# Nanobody replacements against a transglycosylase

Target, a transglycosylase or one domain of it: MKVTCKEGCNKEFTISRLKAKRLRDGIEKNYFTCPYCSKEYVSYYTDAAIRKEQKRLLNIEKKHEQTRKLELKEQYKRKYKMVFADIVKASDDLKARIESHANR

Starting nanobody, numbered sequentially rather than by an antibody scheme: EVQLVESGGGLVQAGGSLRLSCAASGFTRDIYLMYWYRQAPGKEREWVAAINRIGIAVYADSVKGRFTISRDNSKNTVYLQMNSLKPEDTAVYYCNVNQDPYNPFPPGYWGQGTQVTVSS

Backbone model:
């Protein structure tokens, strides 16, 4: 992906993968870095609670595949959608909290 | 190497439709999740839709009922059918994929994006 370092040196560069770093309190940061000025750009954070919900999401997917009753299969599909959206929101909220606290 | 190539963007009038495509290549393992994100000028990148390997689709509230995500696993390609387009949908649209079945977040493989511009 072609990216402009808008918050740093304004040079263009290409990224193909995120770096992952473990922080305190079980938080993991997933980010990339400008190769010219070292400015960091965080894509998302997770914590232990979010990672537990990620495992739950996979389990719901497996149960949906294994279930033959249509009504129960629809219940798992709805649960999958809800848990997926909750994980995305929880990660967004975590990012906002970490980055707002760092700016204070 | 891993590549993601978005296509299908363009200029369209409000109420119009576009169909985006993203081909993924260079992956050696199964792709579990495929996603669309968008970024408007001066705004943060926002999640639009995701679809898992068995076809369960999830949408952001802002696009529900107007956008449809689909995938072709034989081609490792994800699609976004965008109907009833609004000026607020103007953005660069990015696809992403995840080979980690536990992770609903994009891992770091990003395409170049495709511009969608919706005029009033």

All structures and outcomes here are computed, not measured, and real binding may differ.

## Design 1

Problem: What follows from two replacements in the binder's CDR3, F to W at position 105 and G to P at position 108?

Solution: Predicted affinity is about the same, so the starting sequence remains the working design. W105 keeps the old ring's contacts with target Y44, I50, I87 and S91 and adds T46 and Q54. Proline packs against target I15, L18 and F32, where glycine only grazed L18. The added contacts bring no net gain.

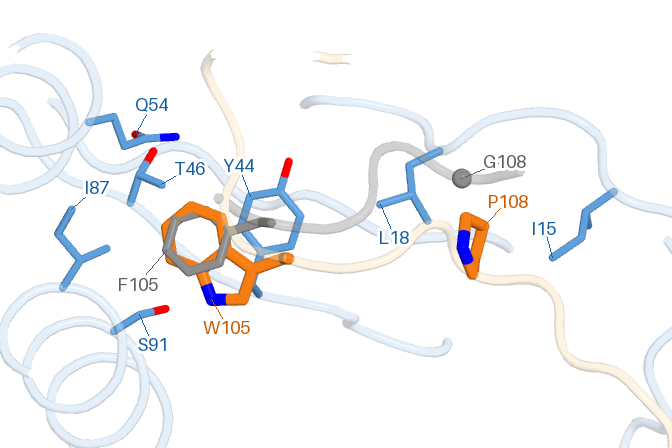
F to W at 105 and G to P at 108 near target L18, Y44 and I87, with old side chains gray, new ones orange and target residues blue. Here and below, any dashes link polar atoms that lie close in one sampled model; the text goes by what most predictions agree on, which may be fewer bonds.

## Design 2

Problem: How does R to W at position 53, in CDR2, fare?

Solution: It leaves predicted affinity essentially unchanged and is not kept. Arginine forms salt bridges with target E61 and E65, whereas tryptophan hydrogen-bonds to E61 and rests against E65. The positive charge seems dispensable.

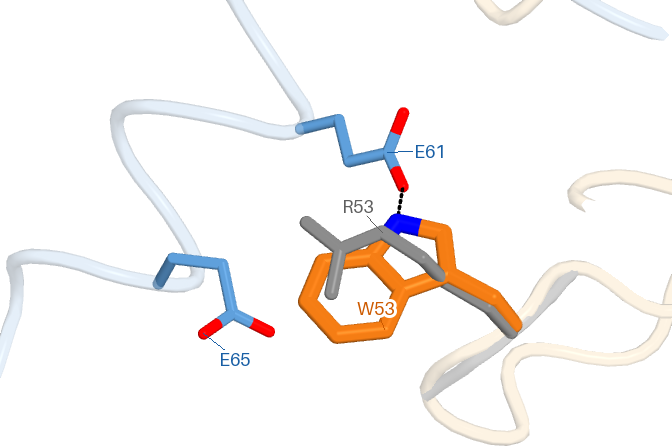
R to W at 53 by target E61 and E65, with the old binder overlaid on the new pose.

## Design 3

Problem: What about R to A at position 53 with Y to F at position 102, in CDR3?

Solution: Predicted affinity hardly moves, and neither replacement is adopted. Alanine loses both salt bridges, and binder N52 loses its hydrogen bond to target E61. F102 still meets target L58 but no longer K55. These polar contacts may be worth little, perhaps because water competes for them.

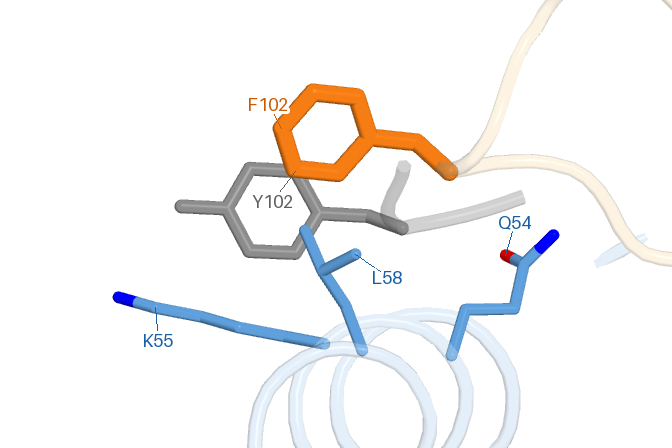
Y to F at 102 beside target Q54, K55 and L58.

## Design 4

Problem: What does Y to D at position 102 do alone?

Solution: Predicted affinity is higher, and D102 enters the working design. Tyrosine lay against target K55 and L58, while aspartate only brushes Q54 and L58. A short acid may suit this lysine-rich helix, but no salt bridge appears, and the contacts do not explain the gain.

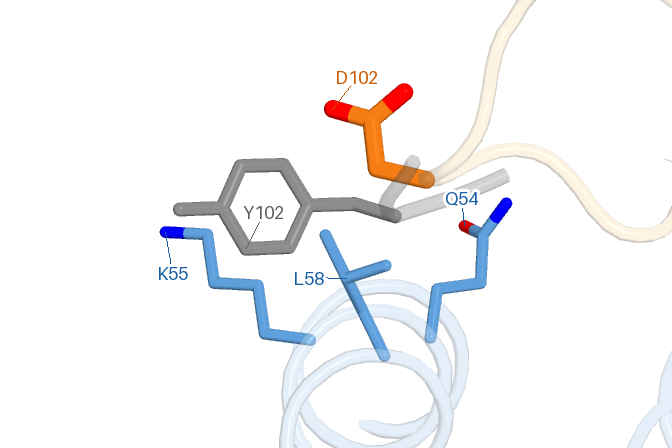
Y to D at 102 beside target Q54, K55 and L58.

## Design 5

Problem: Two CDR2 side chains shrink, A to G at position 50 and I to V at position 56. What results?

Solution: Predicted affinity is far lower, so both are dropped. Glycine gives up alanine's contact with target F84, and valine keeps target K77, Y80 and K81 but falls short of H64. Binder V58 also loses target Y80, and binder P104 loses F84. Looser packing around these two rings is a likely cause, though either replacement could be responsible.

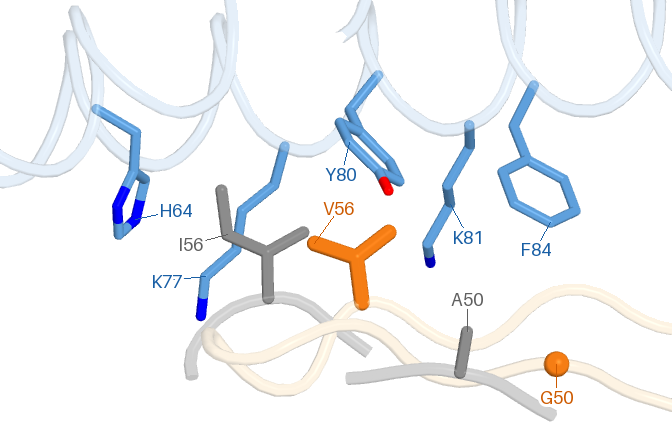
I to V at 56 and A to G at 50 near target H64, Y80 and F84.

## Design 6

Problem: What is the effect of N to Q at position 52, in CDR2?

Solution: The longer amide gives lower predicted affinity and is discarded. Like asparagine, it hydrogen-bonds to target E61 and touches Y80, and it now also presses against E61. With no contact lost, the extra length may simply fit poorly.

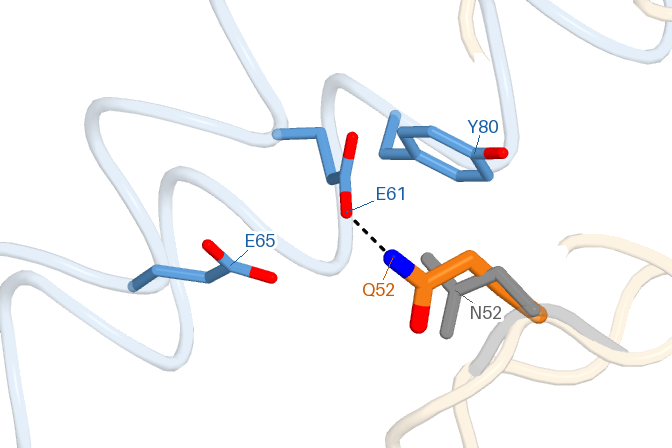
N to Q at 52 among target E61, E65 and Y80.

## Design 7

Problem: How does the binder respond to A to I at position 50 with N to W at position 103, in CDR3?

Solution: Predicted affinity is lower, and the working design stands. I50 still touches target F84, but W103 merely skims target Y44 and Q54, losing asparagine's hydrogen bond to Y44. The binder shifts, with its L33 leaving target F84 and its I56 leaving K81. Added bulk at either site may displace it.

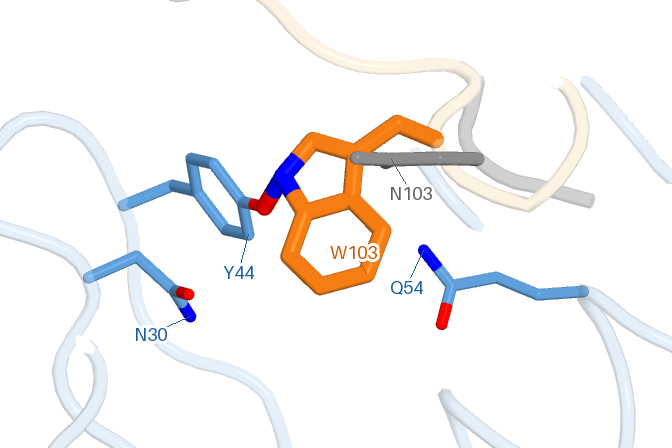
N to W at 103 near target Y44 and Q54.

## Design 8

Problem: What comes of L to I at position 33, in CDR1, with F to D at position 105?

Solution: Predicted affinity is much lower, and the pair is rejected. No reliable binding arrangement emerges, so the new contacts are unknown. L33 sat against target F84, and F105 among target Y44, I50, I87 and S91. Putting a charge into that largely nonpolar pocket is the likelier culprit, although it is not tested alone.

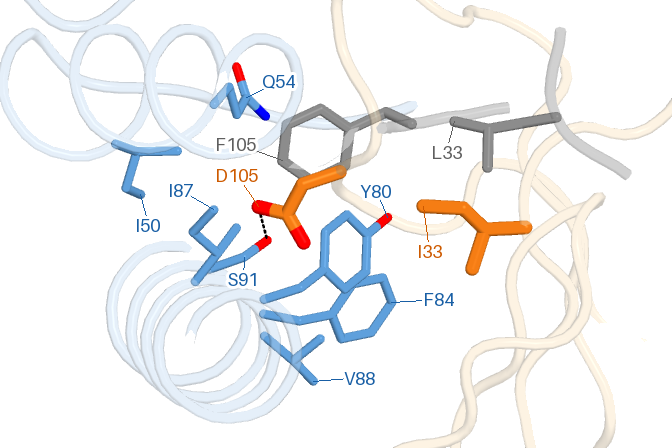
F to D at 105 and L to I at 33 with target I50, F84 and I87.

## Design 9

Problem: What happens with N to R at position 52?

Solution: The result is far lower predicted affinity, so asparagine stays. Its contacts with target E61 and Y80 give way to an uncertain placement of the whole binder. Arginine could in principle pair with E61, but this and the glutamine result suggest too little room for a long side chain.

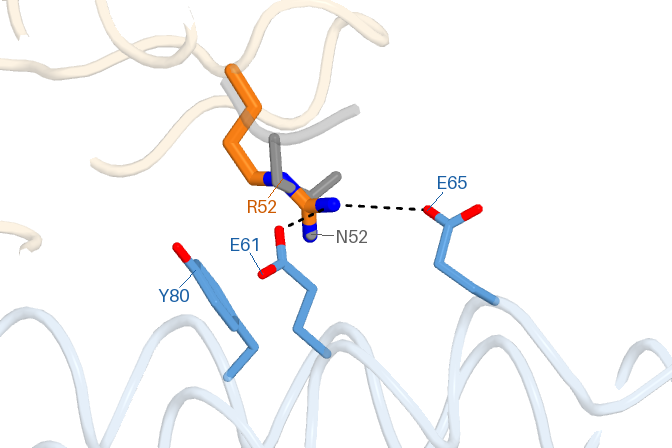
N to R at 52 among target E61, E65 and Y80.

## Design 10

Problem: How do R to S at position 53 and D to R at position 102 perform together?

Solution: Predicted affinity is lower, and neither carries forward. Serine forfeits the salt bridges to target E61 and E65, while R102 lies against target L58. Since alanine at 53 was tolerated in design 3, suspicion falls on placing a long, positive side chain beside a lysine-rich helix.

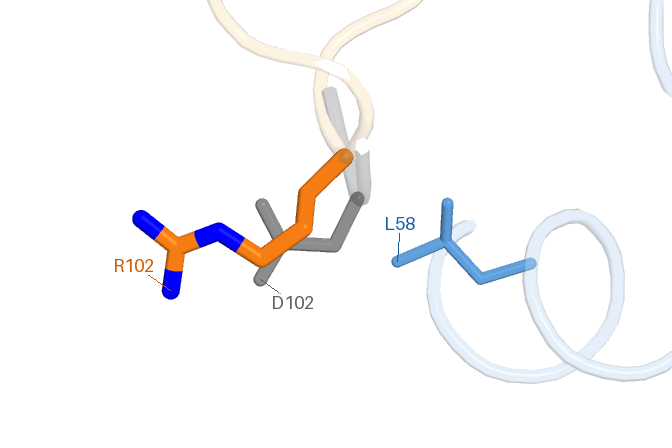
D to R at 102 beside target L58.

## Design 11

Problem: Does anything change with Y to F at position 32, in CDR1, and Y to F at position 109, in CDR3?

Solution: Predicted affinity stays level, as does the working design. Neither ring at binder position 32 holds a lasting contact. F109 keeps target M1 and I15 and adds V3. Neither hydroxyl appears important.

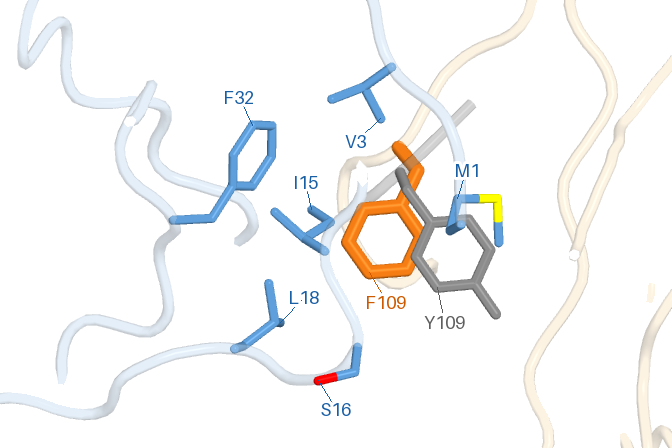
Y to F at 109 near target M1, V3 and I15.

## Design 12

Problem: What does G to E at position 108 bring?

Solution: There is no clear change in predicted affinity, and it is not retained. Where glycine grazed target F32 and S43, glutamate forms a salt bridge with R17 and a backbone hydrogen bond with L18. The binder shifts, pairing its E44 with target K95, but its N103 loses the bond to target Y44 and its P104 leaves F84. Gains and losses plausibly cancel.

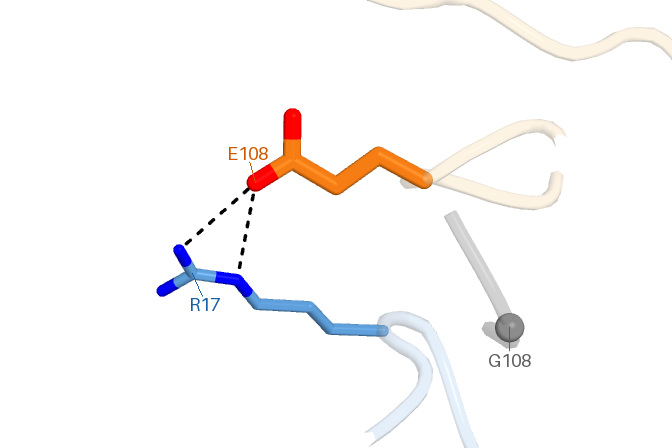
G to E at 108 near target R17, with the old binder overlaid on the new pose.

## Design 13

Problem: What follows from Y to H at position 32 with I to V at position 54, in CDR2?

Solution: Predicted affinity is comparable, so the working design is unchanged. Histidine hydrogen-bonds to target E61, where tyrosine had no stable partner, and valine touches target E65 as isoleucine did. Binder D102 gains a backbone hydrogen bond to target Q54. Here the new bonds yield no evident benefit.

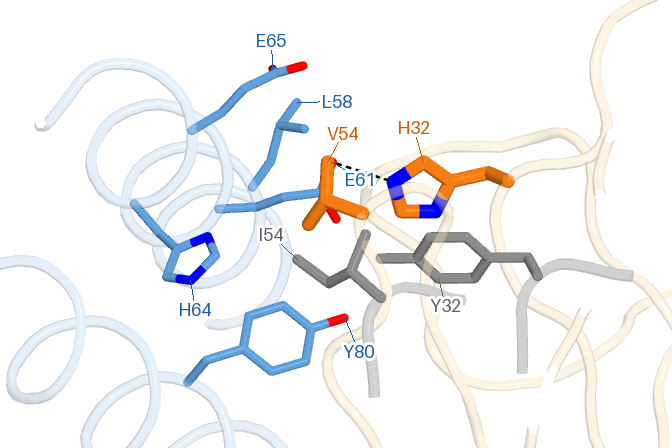
I to V at 54 and Y to H at 32 near target E61 and E65.

## Design 14

Problem: What if I to V at position 54 is paired with G to P at position 108?

Solution: This pair has higher predicted affinity and joins the working design. V54 leaves target E65 and only skims H64. Proline replaces glycine's glancing contacts with packing against target I15, L18 and F32, and may also stiffen the loop. That looks the likelier benefit, but each replacement appeared earlier in a neutral pair, so neither earns sole credit.

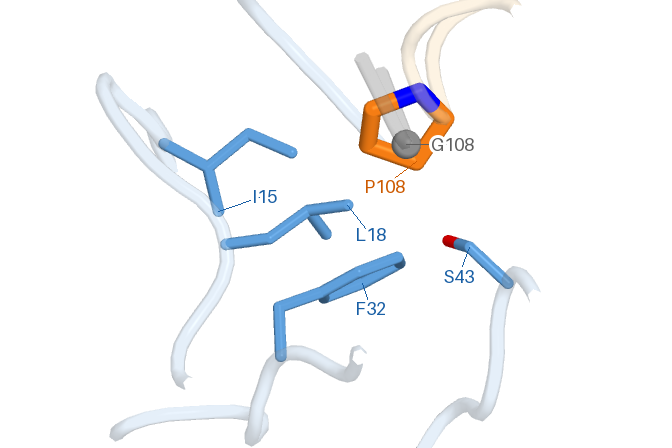
G to P at 108 by target I15, L18 and F32.

## Design 15

Problem: How does Y to H at position 32 fare with Y to R at position 109?

Solution: Predicted affinity is higher, and both are carried forward. H32 gains the hydrogen bond to target E61, R109 touches target M1 as tyrosine did, and binder P107 now reaches M1 too. The gain comes despite like charges approaching: binder E44 near target E99, and binder R45 near target K6. The two replacements' shares cannot be separated.

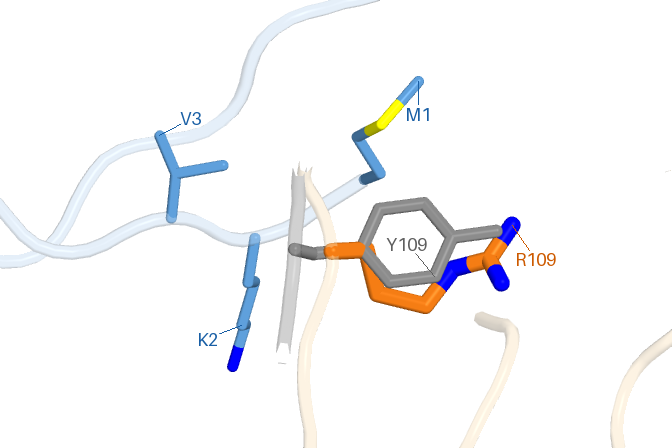
Y to R at 109 near target M1, K2 and V3.

## Design 16

Problem: What is the outcome of D to Y at position 102 with F to M at position 105?

Solution: Much lower predicted affinity rules this pair out. Y102 returns to target L58, undoing the replacement from design 4. Methionine keeps target Y44 and S91 and adds V88, but loses T46 and I87. A flexible chain may fill this pocket less well than a ring, and both replacements could contribute.

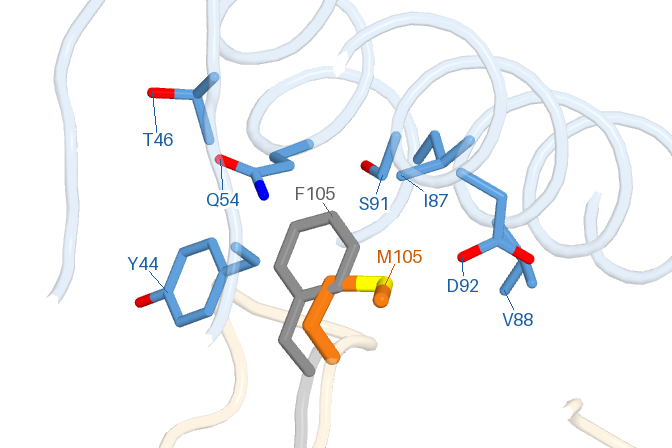
F to M at 105 among target Y44, T46, I87 and S91.

## Design 17

Problem: What about D to E at position 102 with R to L at position 109?

Solution: Predicted affinity is lower, so the working design holds. E102 packs against target L58 and makes a backbone hydrogen bond to Q54. L109 still touches target M1, but binder P107 and P108 lose it. That loosening may matter, or negative charge alone may not suffice at 102.

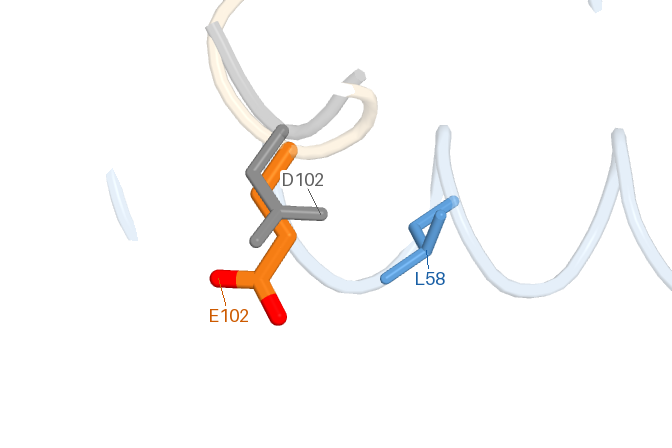
D to E at 102 beside target L58.

## Design 18

Problem: What results from N to Y at position 52 with I to D at position 56?

Solution: Predicted affinity is far lower, and both are set aside. The binder has no dependable modelled position. N52 lay against target Y80, and I56 against H64, K77, Y80 and K81. Tyrosine probably crowds position 52, while aspartate removes a nonpolar surface that nearby lysines may not compensate for.

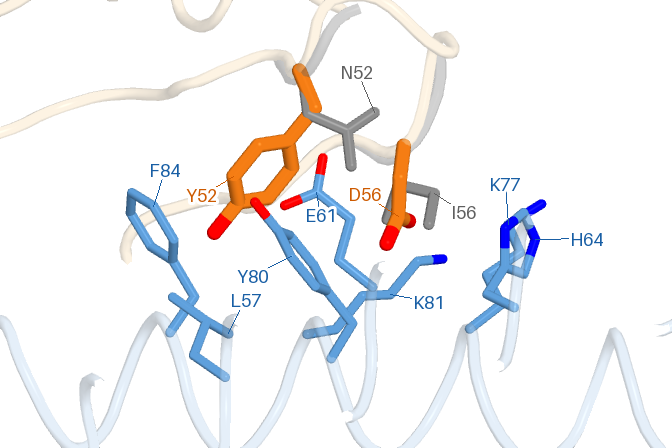
I to D at 56 and N to Y at 52 near target H64, Y80 and K81, with the variant overlaid on the earlier pose.

## What this target wants

The best overall is design 15, carrying H32, V54, D102, P108 and R109, with a confidently modelled interface and far higher predicted affinity than the start.

Final sequence: EVQLVESGGGLVQAGGSLRLSCAASGFTRDIHLMYWYRQAPGKEREWVAAINRVGIAVYADSVKGRFTISRDNSKNTVYLQMNSLKPEDTAVYYCNVNQDPDNPFPPPRWGQGTQVTVSS

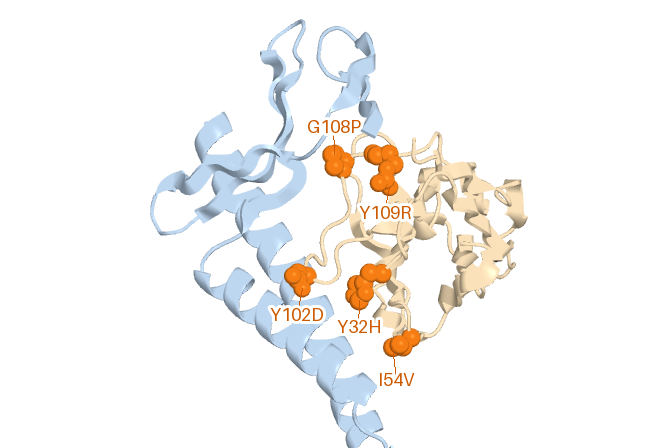
The final complex, target pale blue and binder pale orange, with side chains that differ from the start as orange spheres.

The predictions favor close nonpolar packing around target Y80 and F84, supplied by binder L33, W47, A50, I56, V58 and P104. They also favor an aromatic ring at binder 105, between target Y44 and I87, and compact asparagines at binder 52 and 103, the latter bonding to Y44. At binder 102, aspartate is preferred despite scant contact.

Binder P108, against the target's N-terminal nonpolar patch, is favored in combination with V54, as is H32, bonded to target E61, with R109. Binder position 53 appears tolerant.

The predictions argue against longer side chains at binder 52 and, from paired replacements only, against acids at 56 or 105, methionine at 105, arginine at 102, shrinking 50 and 56, or enlarging 50 and 103. Extra contacts alone do not reliably raise predicted affinity.